# Questions about a helical minibinder and an ArsR regulator

The starting design is a 94-residue minibinder that lays its first and third helices against a largely helical surface of its target, an ArsR-family transcriptional regulator from Burkholderiaceae.

Target sequence: MNPNDRSPDRLDAIFSALADPTRRSILGRLRDGSLTVGELAAPYDVSLNAISKHVKTLEKAGLIRREIRGREHTCQLDAANLEEVQRWLDHYTAFWSERLDALDRHLAARRKQKPPRS

Starting design: MSIKEELDDLLKLVAKGFIEIMELIDKGKEDEALDKAEKVVEIVKAKKKELEEKAKNNPAGKAQVKFAFSLDDENLKKLKKKVKDFVEEQLKKQ

Co-folded model of the target and the binder:
């Protein structure tokens, strides 16, 4: 994972979304199905407006989808985006470690070659 | 092309760069290998700028781009250091 927390930028959108305990709790509750914004607000000691801001943050990070039907706002996990992000990050990380390991092996082999006049 | 596909294509260019670096080292062209490592950095930085623009209105794409290039920066530093250290070792063997 990226250990760089030194600059505020768009890189940390998912990490920023997950850093808040209320947003983590919201995502946990959505594992079992969709909930309205009102249902999400019920267990927290905050206004409906405050929960709506959390929902917008999660939606902007791609971690939930929001659907509006009449006056009801329904939220659900974007499971494909969560799984795809993890799978892609694993692929990207493996690419780098494989290539750096291959370079290391190549350089080690070159170091072992007989020098012309050492 | 999707952000994912663009980043996958970038990885192909980086892989080619690794191959070229190793070929230059095999030919005893260590200074050119280090220069090529720098050019790989340039390729990644140029693609970063392009993809940041492409992802402006896609929150998942923005997250993808930021994570990818954070990893790239760390690993590019490792690439440059490994090549630089090898080049310096070869100079000491003269």
């Amino acid at each position: 994972m990226n250990p760089n927390d030194r600059s505020p930028d768009r890189l940390d959108a998912i990490f920023s979304a997950l850093a808040d305990p209320t947003r983590r709790s919201i995502l946990g509750r959505l594992r079992d199905g969709s909930l309205t914004v009102g249902e999400l607000a019920a267990p927290y000691d905050v206004s409906l407006n405050a929960i709506s801001k959390h929902v917008k943050t999660l939606e902007k990070a791609g971690l939930i989808r929001r659907e509006i039907r009449g006056r009801e706002h329904t939220c659900q996990l974007d499971a494909a985006n969560l799984e795809e992000v993890q799978r892609w990050l694993d692929h990207y990380t493996a690419f780098w470690s494989e290539r750096l390991d291959a370079l290391d092996r190549h350089l080690a082999a070159r170091r072992k070659q007989k020098p012309p006049r050492s | 092309m999707s952000i994912k596909e663009e980043l996958d294509d970038l990885l192909k260019l980086v892989a080619k760069g690794f191959i070229e670096i190793m070929e230059l080292i095999d030919k005893g062209k260590e200074d050119e290998a280090l220069d090529k490592a720098e050019k790989v950095v340039e390729i990644v930085k140029a693609k970063k700028k392009e993809l940041e623009e492409k992802a402006k209105n896609n929150p998942a794409g923005k997250a993808q781009v930021k994570f990818a290039f954070s990893l790239d920066d760390e690993n590019l530093k490792k690439l440059k250091k490994k090549v630089k250290d090898f080049v310096e070792e070869q100079l000491k063997k003269q």

Binder helix 1 runs from target Trp88, past Tyr92, Phe95 and Trp96, to His106 and Arg110. Helix 3 lies alongside, reaching from target Phe15 across the same aromatic patch to Leu100, Leu103 and Leu107, and ends with salt bridges to target Asp104 and Arg111.

Every structure, gain, loss and tie here is computed rather than measured. Each mutant is compared with the parent, the best design so far, and its edits carry forward only if it scores higher. Edits come in groups, so their individual effects can only be inferred.

## Helix 1 and its neighbours on helix 3

Q: What happens with K12E, F18I and Q64K?

A: The mutant scores level with the parent. Binder Phe18 touches target Trp96, Arg99, Leu100 and Leu103, whereas the smaller isoleucine keeps only Arg99. Binder Lys64 adds a salt bridge to target Asp12 and contact with Phe15, which may offset that loss. Position 12 has no steady partner either way.

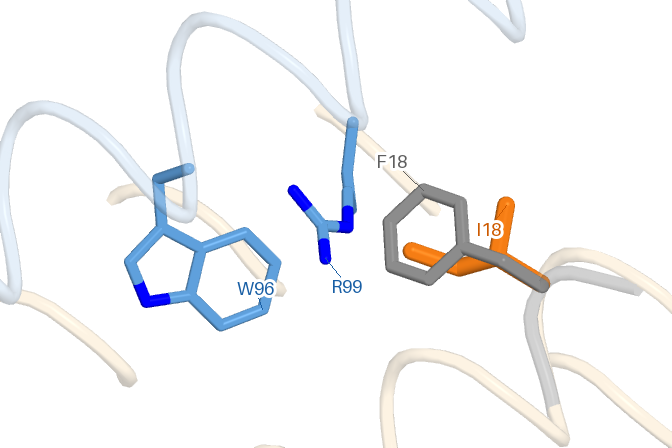
F18I near target Trp96 and Arg99, with the old side chain gray, the new one orange and target residues blue. Only one of the repeated predictions is pictured each time, with dashes for its possible hydrogen bonds; the description keeps to bonds found in a majority of the models.

Q: How do D26P, F67Y and S70T fare?

A: They give a predicted loss. Binder Pro26 touches target His106 but lacks aspartate's hydrogen bond, and proline may also strain the helix. Binder Tyr67 still meets target Phe15, while position 70 makes no lasting contact.

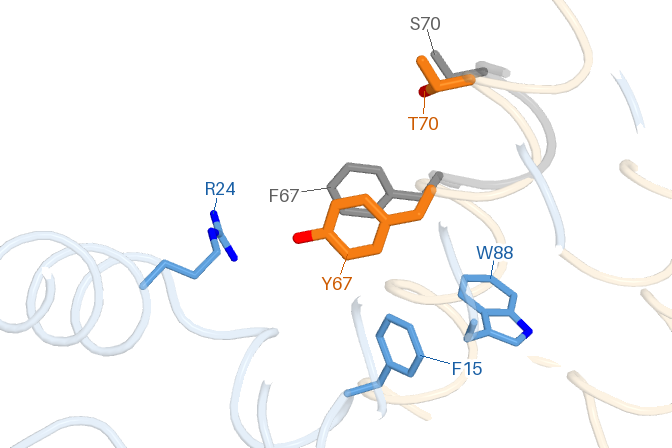
F67Y and S70T with target Phe15, Arg24 and Trp88.

Q: What about K4E, D26H and D72P?

A: No real change is predicted, although the pose shifts. Binder residue 4 moves from target Trp88 to target Leu11, and residue 26 only grazes target His106. Binder Pro72 gives up hydrogen bonds to target Tyr92 and Trp96, but binder Asp8 now bonds to that tyrosine, perhaps compensating.

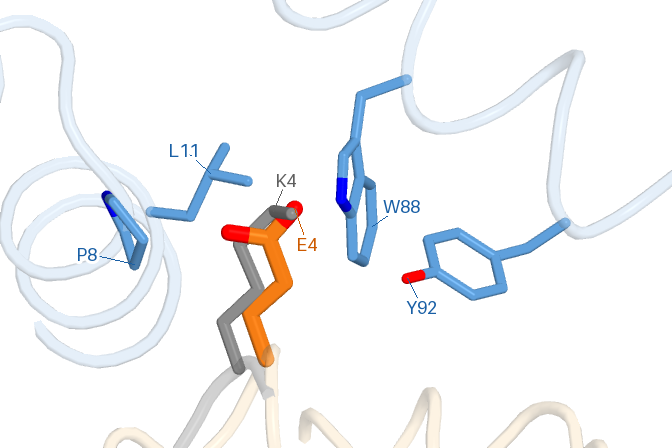
K4E among target Pro8, Leu11, Trp88 and Tyr92.

Q: Where do M22N, D26L and F67K leave the design?

A: Far below the parent by the score. In the parent, binder Met22 and Asp26 engage target His106, and binder Phe67 covers target Phe15. The mutant cannot be placed reliably, so its contacts offer no explanation.

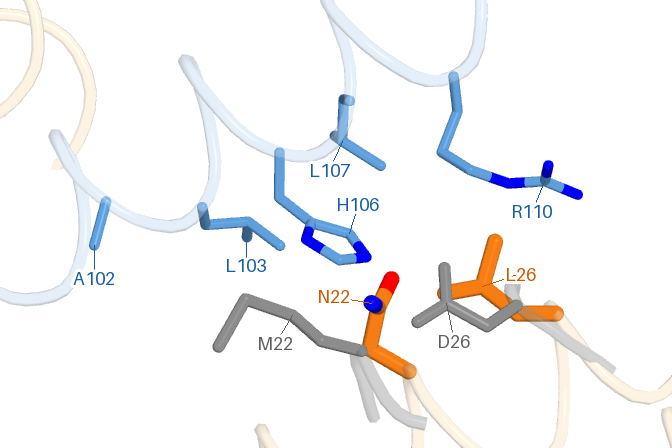
M22N and D26L overlaid on the parent's pose, near target Leu103, His106 and Leu107.

## Helix 3, from target Phe15 to Arg111

Q: What follows from K66D, N75L and F86M?

A: A large predicted loss. Binder Phe86 spans target Leu107, Arg110 and Arg111, while methionine reaches only Leu107. Binder Leu75 keeps asparagine's partners and position 66 remains unengaged, but binder Asp72 loses its hold on target Tyr92. These changes do not clearly account for so large a drop.

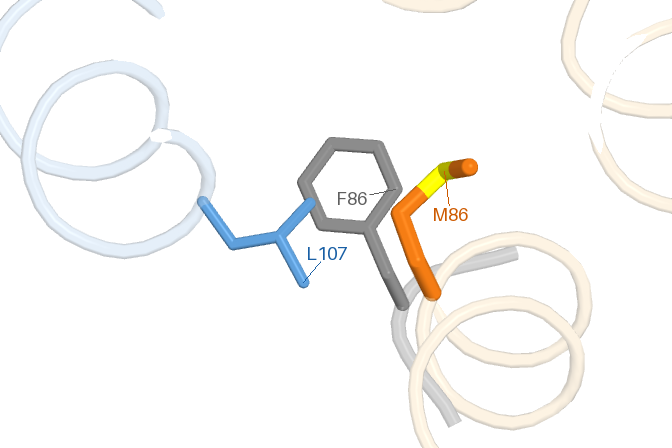
F86M beside target Leu107.

Q: Do Q64E, D72E and F86L change the picture?

A: The score stays about the same. Binder Glu64 sits near the like-charged target Asp12, binder Glu72 loses its target contacts, and binder Leu86 keeps only target Leu107. A shifted pose may make up the difference, bringing a salt bridge from binder Glu30 to target Arg110 and new packing at target Phe15 and Ser16.

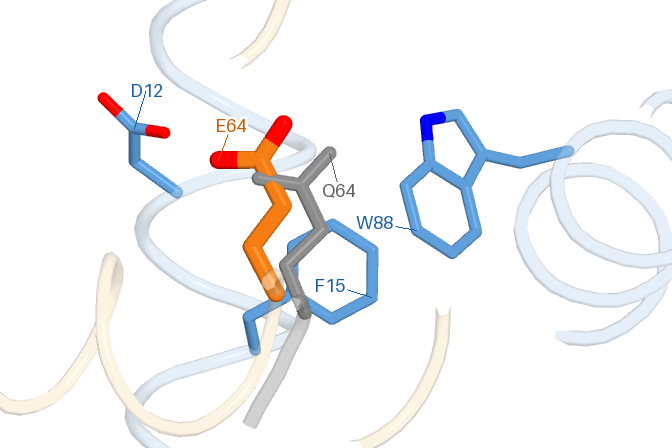
Q64E with target Asp12, Phe15 and Trp88.

Q: How does a mutant with M22L, K62A and Q64K compare?

A: It is inferior by the score. Binder Leu22 retains the packing on target Leu103 and His106 but loses the backbone hydrogen bond. Binder Lys64 trades target Trp88 for Phe15, this time without a salt bridge, and position 62 has no steady contact. Binder Asp72 also lets go of target Tyr92, so uncompensated polar losses may be responsible.

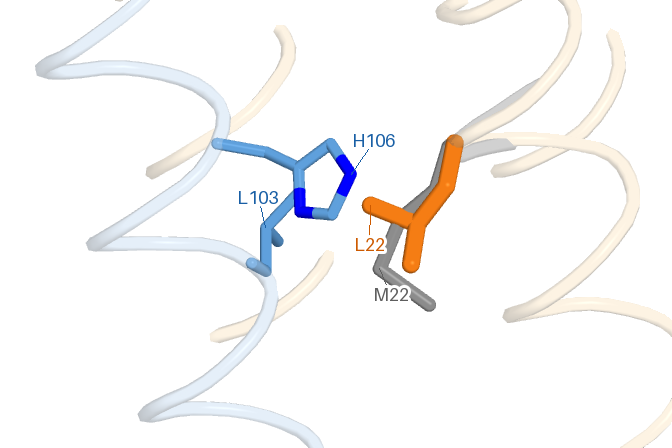
M22L beside target Leu103 and His106.

Q: And F67K, E74D and F86H?

A: These are expected to reduce affinity. Binder His86 keeps target Leu107 but loses Arg110 and Arg111. Binder Lys67 lies against target Phe15 and Leu89, nonpolar surroundings that may suit its charge poorly. Position 74 stays out of the interface.

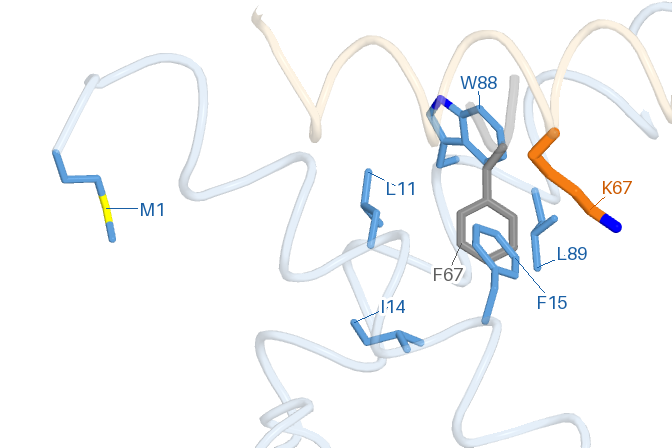
F67K among target Phe15, Trp88 and Leu89.

Q: What do Q64M, D72A and L79F do?

A: They roughly tie with the parent. Binder Met64 spreads across target Leu11, Phe15 and Trp88, and binder Phe79 rests on target Leu100 and Leu103, which leucine only brushed. However, binder Phe18 loses those same leucines, and alanine cannot make the side-chain hydrogen bonds of binder Asp72. The new packing seems merely to replace what is lost.

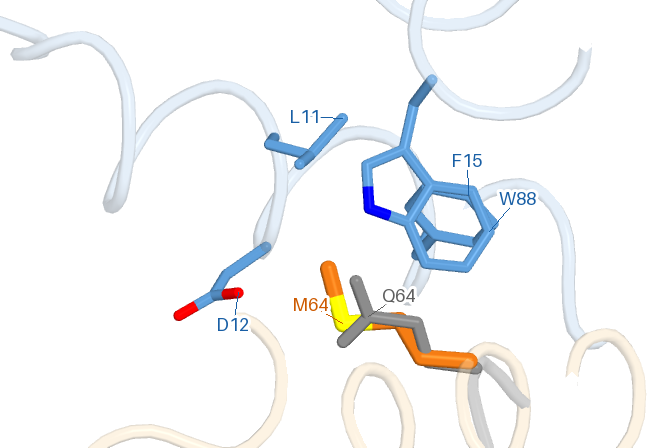
Q64M with target Leu11, Asp12, Phe15 and Trp88.

Q: Suppose Q64M comes with K66I and F67E instead?

A: The predicted effect is neutral. Binder Glu67 leaves target Phe15, and position 66 still has no partner. Binder Met64 and Ala60 now both touch that target ring, which may be why the missing phenylalanine is tolerated.

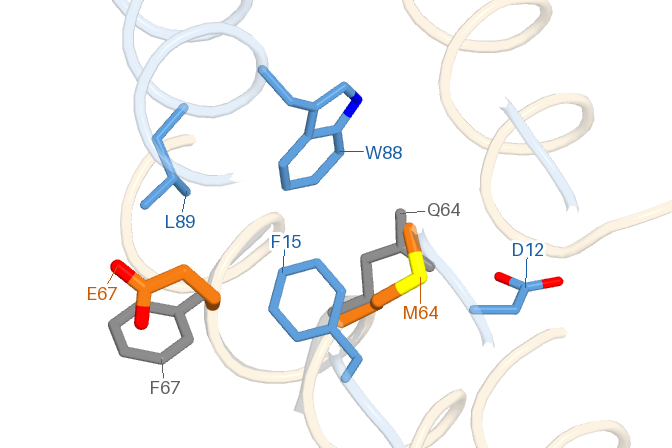
Q64M and F67E near target Asp12, Phe15, Trp88 and Leu89.

## The aromatic patch around target Tyr92

Q: What is the result of M22K, L71I and D72H?

A: A predicted gain, and this mutant becomes the parent. Binder Leu71 only skimmed target Tyr92 and Thr93, whereas isoleucine settles against Leu89 and Tyr92. Binder His72 packs against target Tyr92 and Trp96, keeping the hydrogen bond to the tryptophan only. Binder Lys22 still lies along target Leu103 and His106, without the backbone bond. A closer nonpolar fit at position 71 is a plausible contributor, as is new contact from binder Pro59 and Ala60 to target Ser16 and Phe15.

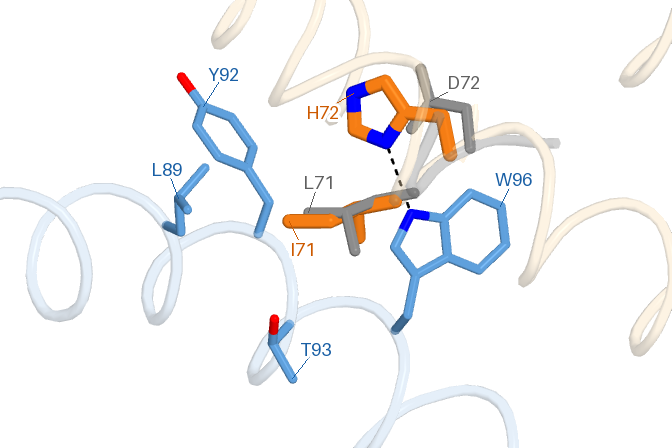
D72H and L71I with target Leu89, Tyr92, Thr93 and Trp96.

Q: How does this parent respond to I25E, K66F and I71F?

A: The edits are predicted to destabilize the complex greatly. No trustworthy pose emerges, so any reason is tentative. Glutamate puts a charge where binder Ile25 met target Leu107 and Arg110, and phenylalanine may be too bulky for the space binder Ile71 fills. Removing binder Lys66 from beside the like-charged target Arg24 does not rescue the mutant.

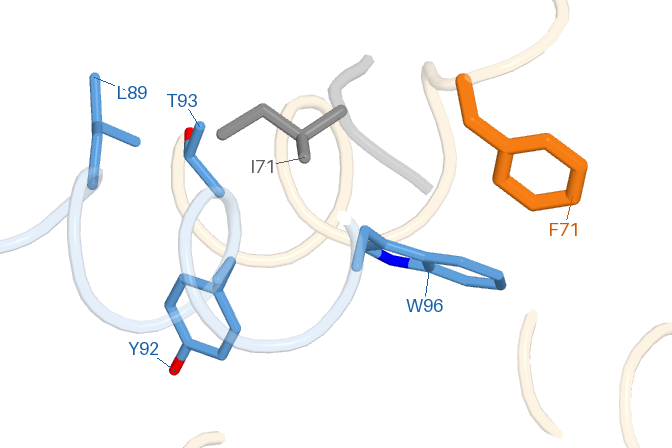
I71F overlaid on the parent's pose, near target Leu89, Tyr92, Thr93 and Trp96.

Q: What comes of K4Q, A15I and Q64K?

A: They are expected to enhance affinity, and all three pass into the new parent. Binder Gln4 stays against target Trp88 and adds hydrogen bonds to it and to Tyr92. Binder Ile15, larger than alanine, reaches target Arg99 as well as Phe95. Binder Lys64 keeps its packing and pairs with the oppositely charged target Asp12. Because Q64K also appears in a tie and a loss, its value probably depends on context.

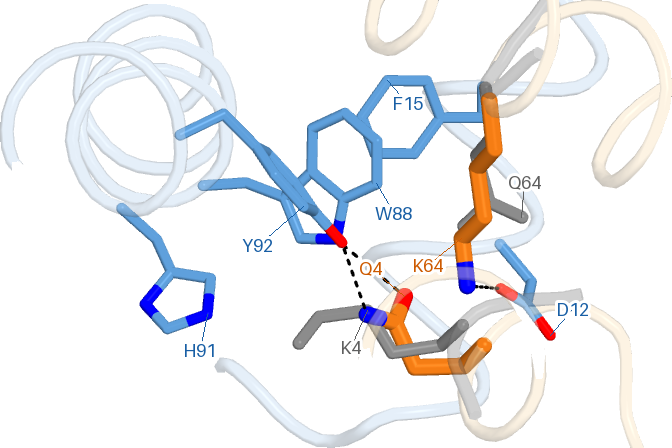
Q64K and K4Q among target Asp12, Phe15, Trp88 and Tyr92.

## The flanks of the interface and the middle of helix 3

Q: Where do P59D, K78L and L79E rank?

A: They score far below the parent, with no dependable pose to inspect. Binder Pro59 had rested on target Ser16, and binder Lys78 on target Leu100. One possible cost is the new charge at position 79, close to the nonpolar target Leu100 and Leu103.

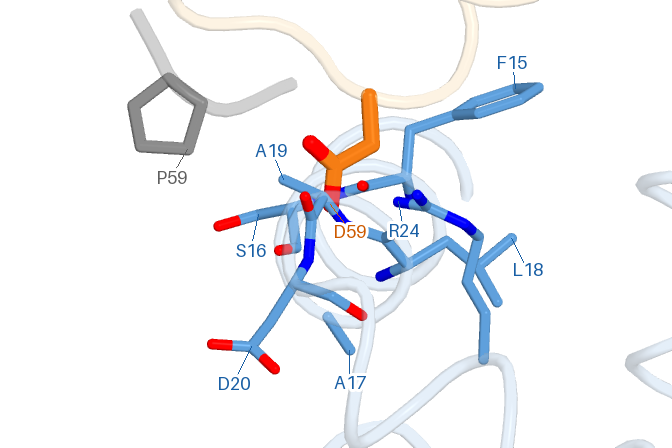
P59D overlaid on the parent's pose, near target Phe15, Ser16, Ala19 and Asp20.

Q: What about F18L, F86H and Q90L?

A: Predicted affinity is essentially unchanged. Binder Leu18 keeps only target Arg99, while binder Leu79 picks up target Leu100. Binder His86 this time retains all of phenylalanine's partners and hydrogen-bonds to target Arg111. That arginine loses its salt bridge to binder Glu89 and is only brushed by binder Leu90, so the exchanges may cancel.

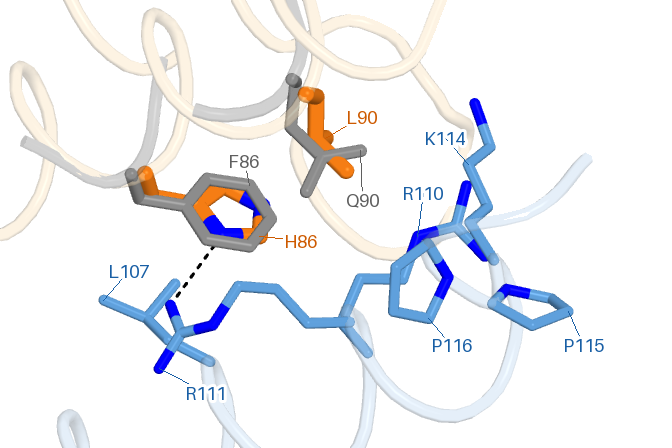
F86H and Q90L near target Leu107, Arg110 and Arg111.

Q: How do I71S, N75F and K93T turn out?

A: The mutant is far inferior by the score. Small, polar binder Ser71 loses target Leu89 and Tyr92. Binder Phe75 still meets target Trp96 and Leu100, but binder Phe18 and Leu76 both lose that tryptophan, suggesting crowding. Position 93 gives up only a glancing contact with target Arg111.

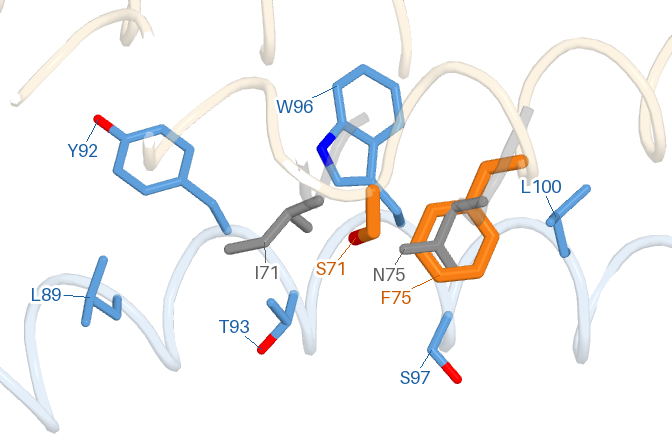
N75F and I71S with target Leu89, Tyr92, Trp96 and Leu100.

Q: What is predicted for D26Q, A60I and F67Y?

A: A large loss. In this parent, binder Phe67 nestles among target Phe15, Leu18, Arg24 and Leu89. Tyrosine keeps only Phe15, perhaps because its hydroxyl fits poorly there. Binder Ile60 loses the contact alanine made with target Phe15, and binder Gln26 touches target His106 without a hydrogen bond.

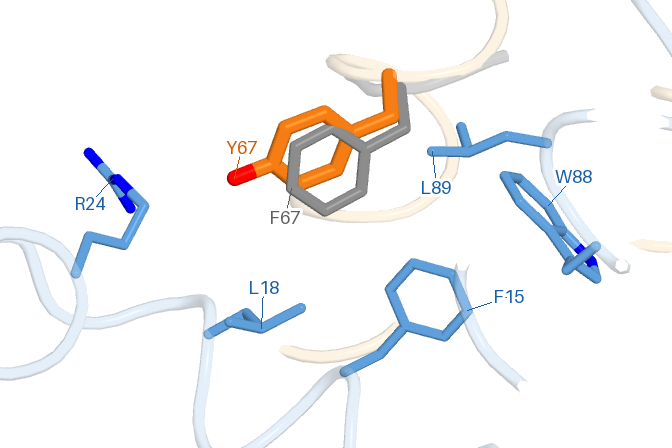
F67Y among target Phe15, Leu18, Arg24 and Leu89.

Q: How do D26W, F67V and K82R compare with the parent?

A: They score below it. Binder Trp26 exchanges the hydrogen bond for broad contact with target His106, Ala109, Arg110 and Gln113, and binder Arg82 preserves lysine's interactions. Binder Val67 reaches target Ala19 and Trp88 but loses Phe15, Arg24 and Leu89, while binder Gln4 and Leu7 stop packing against target Trp88. The added surface at one end apparently fails to repay losses at the other.

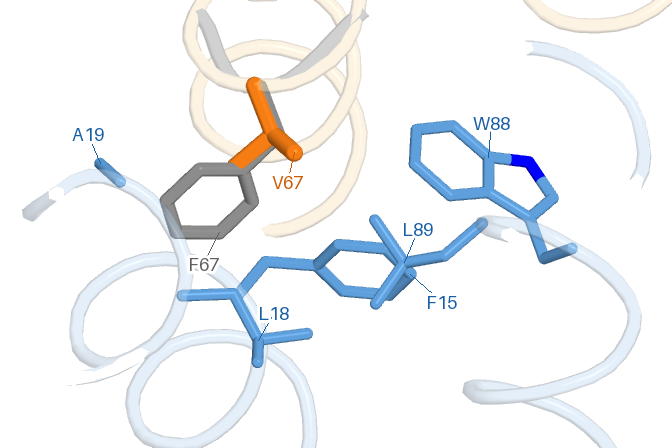
F67V with target Phe15, Leu18, Ala19 and Trp88.

## What the target wants from a binder

The best design combines M22K, L71I and D72H with K4Q, A15I and Q64K. It scores far above the start, and its interface is predicted with confidence.

Final design: MSIQEELDDLLKLVIKGFIEIKELIDKGKEDEALDKAEKVVEIVKAKKKELEEKAKNNPAGKAKVKFAFSIHDENLKKLKKKVKDFVEEQLKKQ

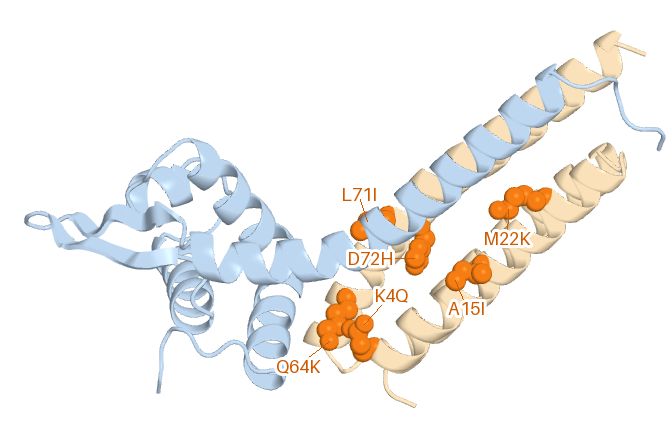
The whole final complex, with the target pale blue, the binder pale orange and side chains that differ from the start as orange spheres.

The predictions favor a nonpolar face covering the target's aromatic patch and neighbouring leucines, built from binder Leu7, Leu11, Val14, Ile15, Phe18, Ile25 and Leu76. On helix 3 they favor phenylalanine at position 67, against target Phe15, and a medium, branched side chain at 71, against target Leu89 and Tyr92. Binder Phe86 covers target Leu107 and the nearby arginines, though smaller residues there or at position 18 can be tolerated.

Around this face, the favored design uses hydrogen bonds from binder Gln4 to target Trp88 and Tyr92, from binder His72 to target Trp96, and from binder Asp26 to target His106, which binder Lys22 also touches. Binder Lys64, Lys82 and Glu89 supply opposite charges for target Asp12, Asp104 and Arg111, respectively.

The predictions argue against serine or phenylalanine at binder position 71, large nonpolar residues at 75, and most tested replacements of binder Phe67 or Asp26. Each caution rests on grouped edits, so it is a computed tendency rather than the proven effect of one residue.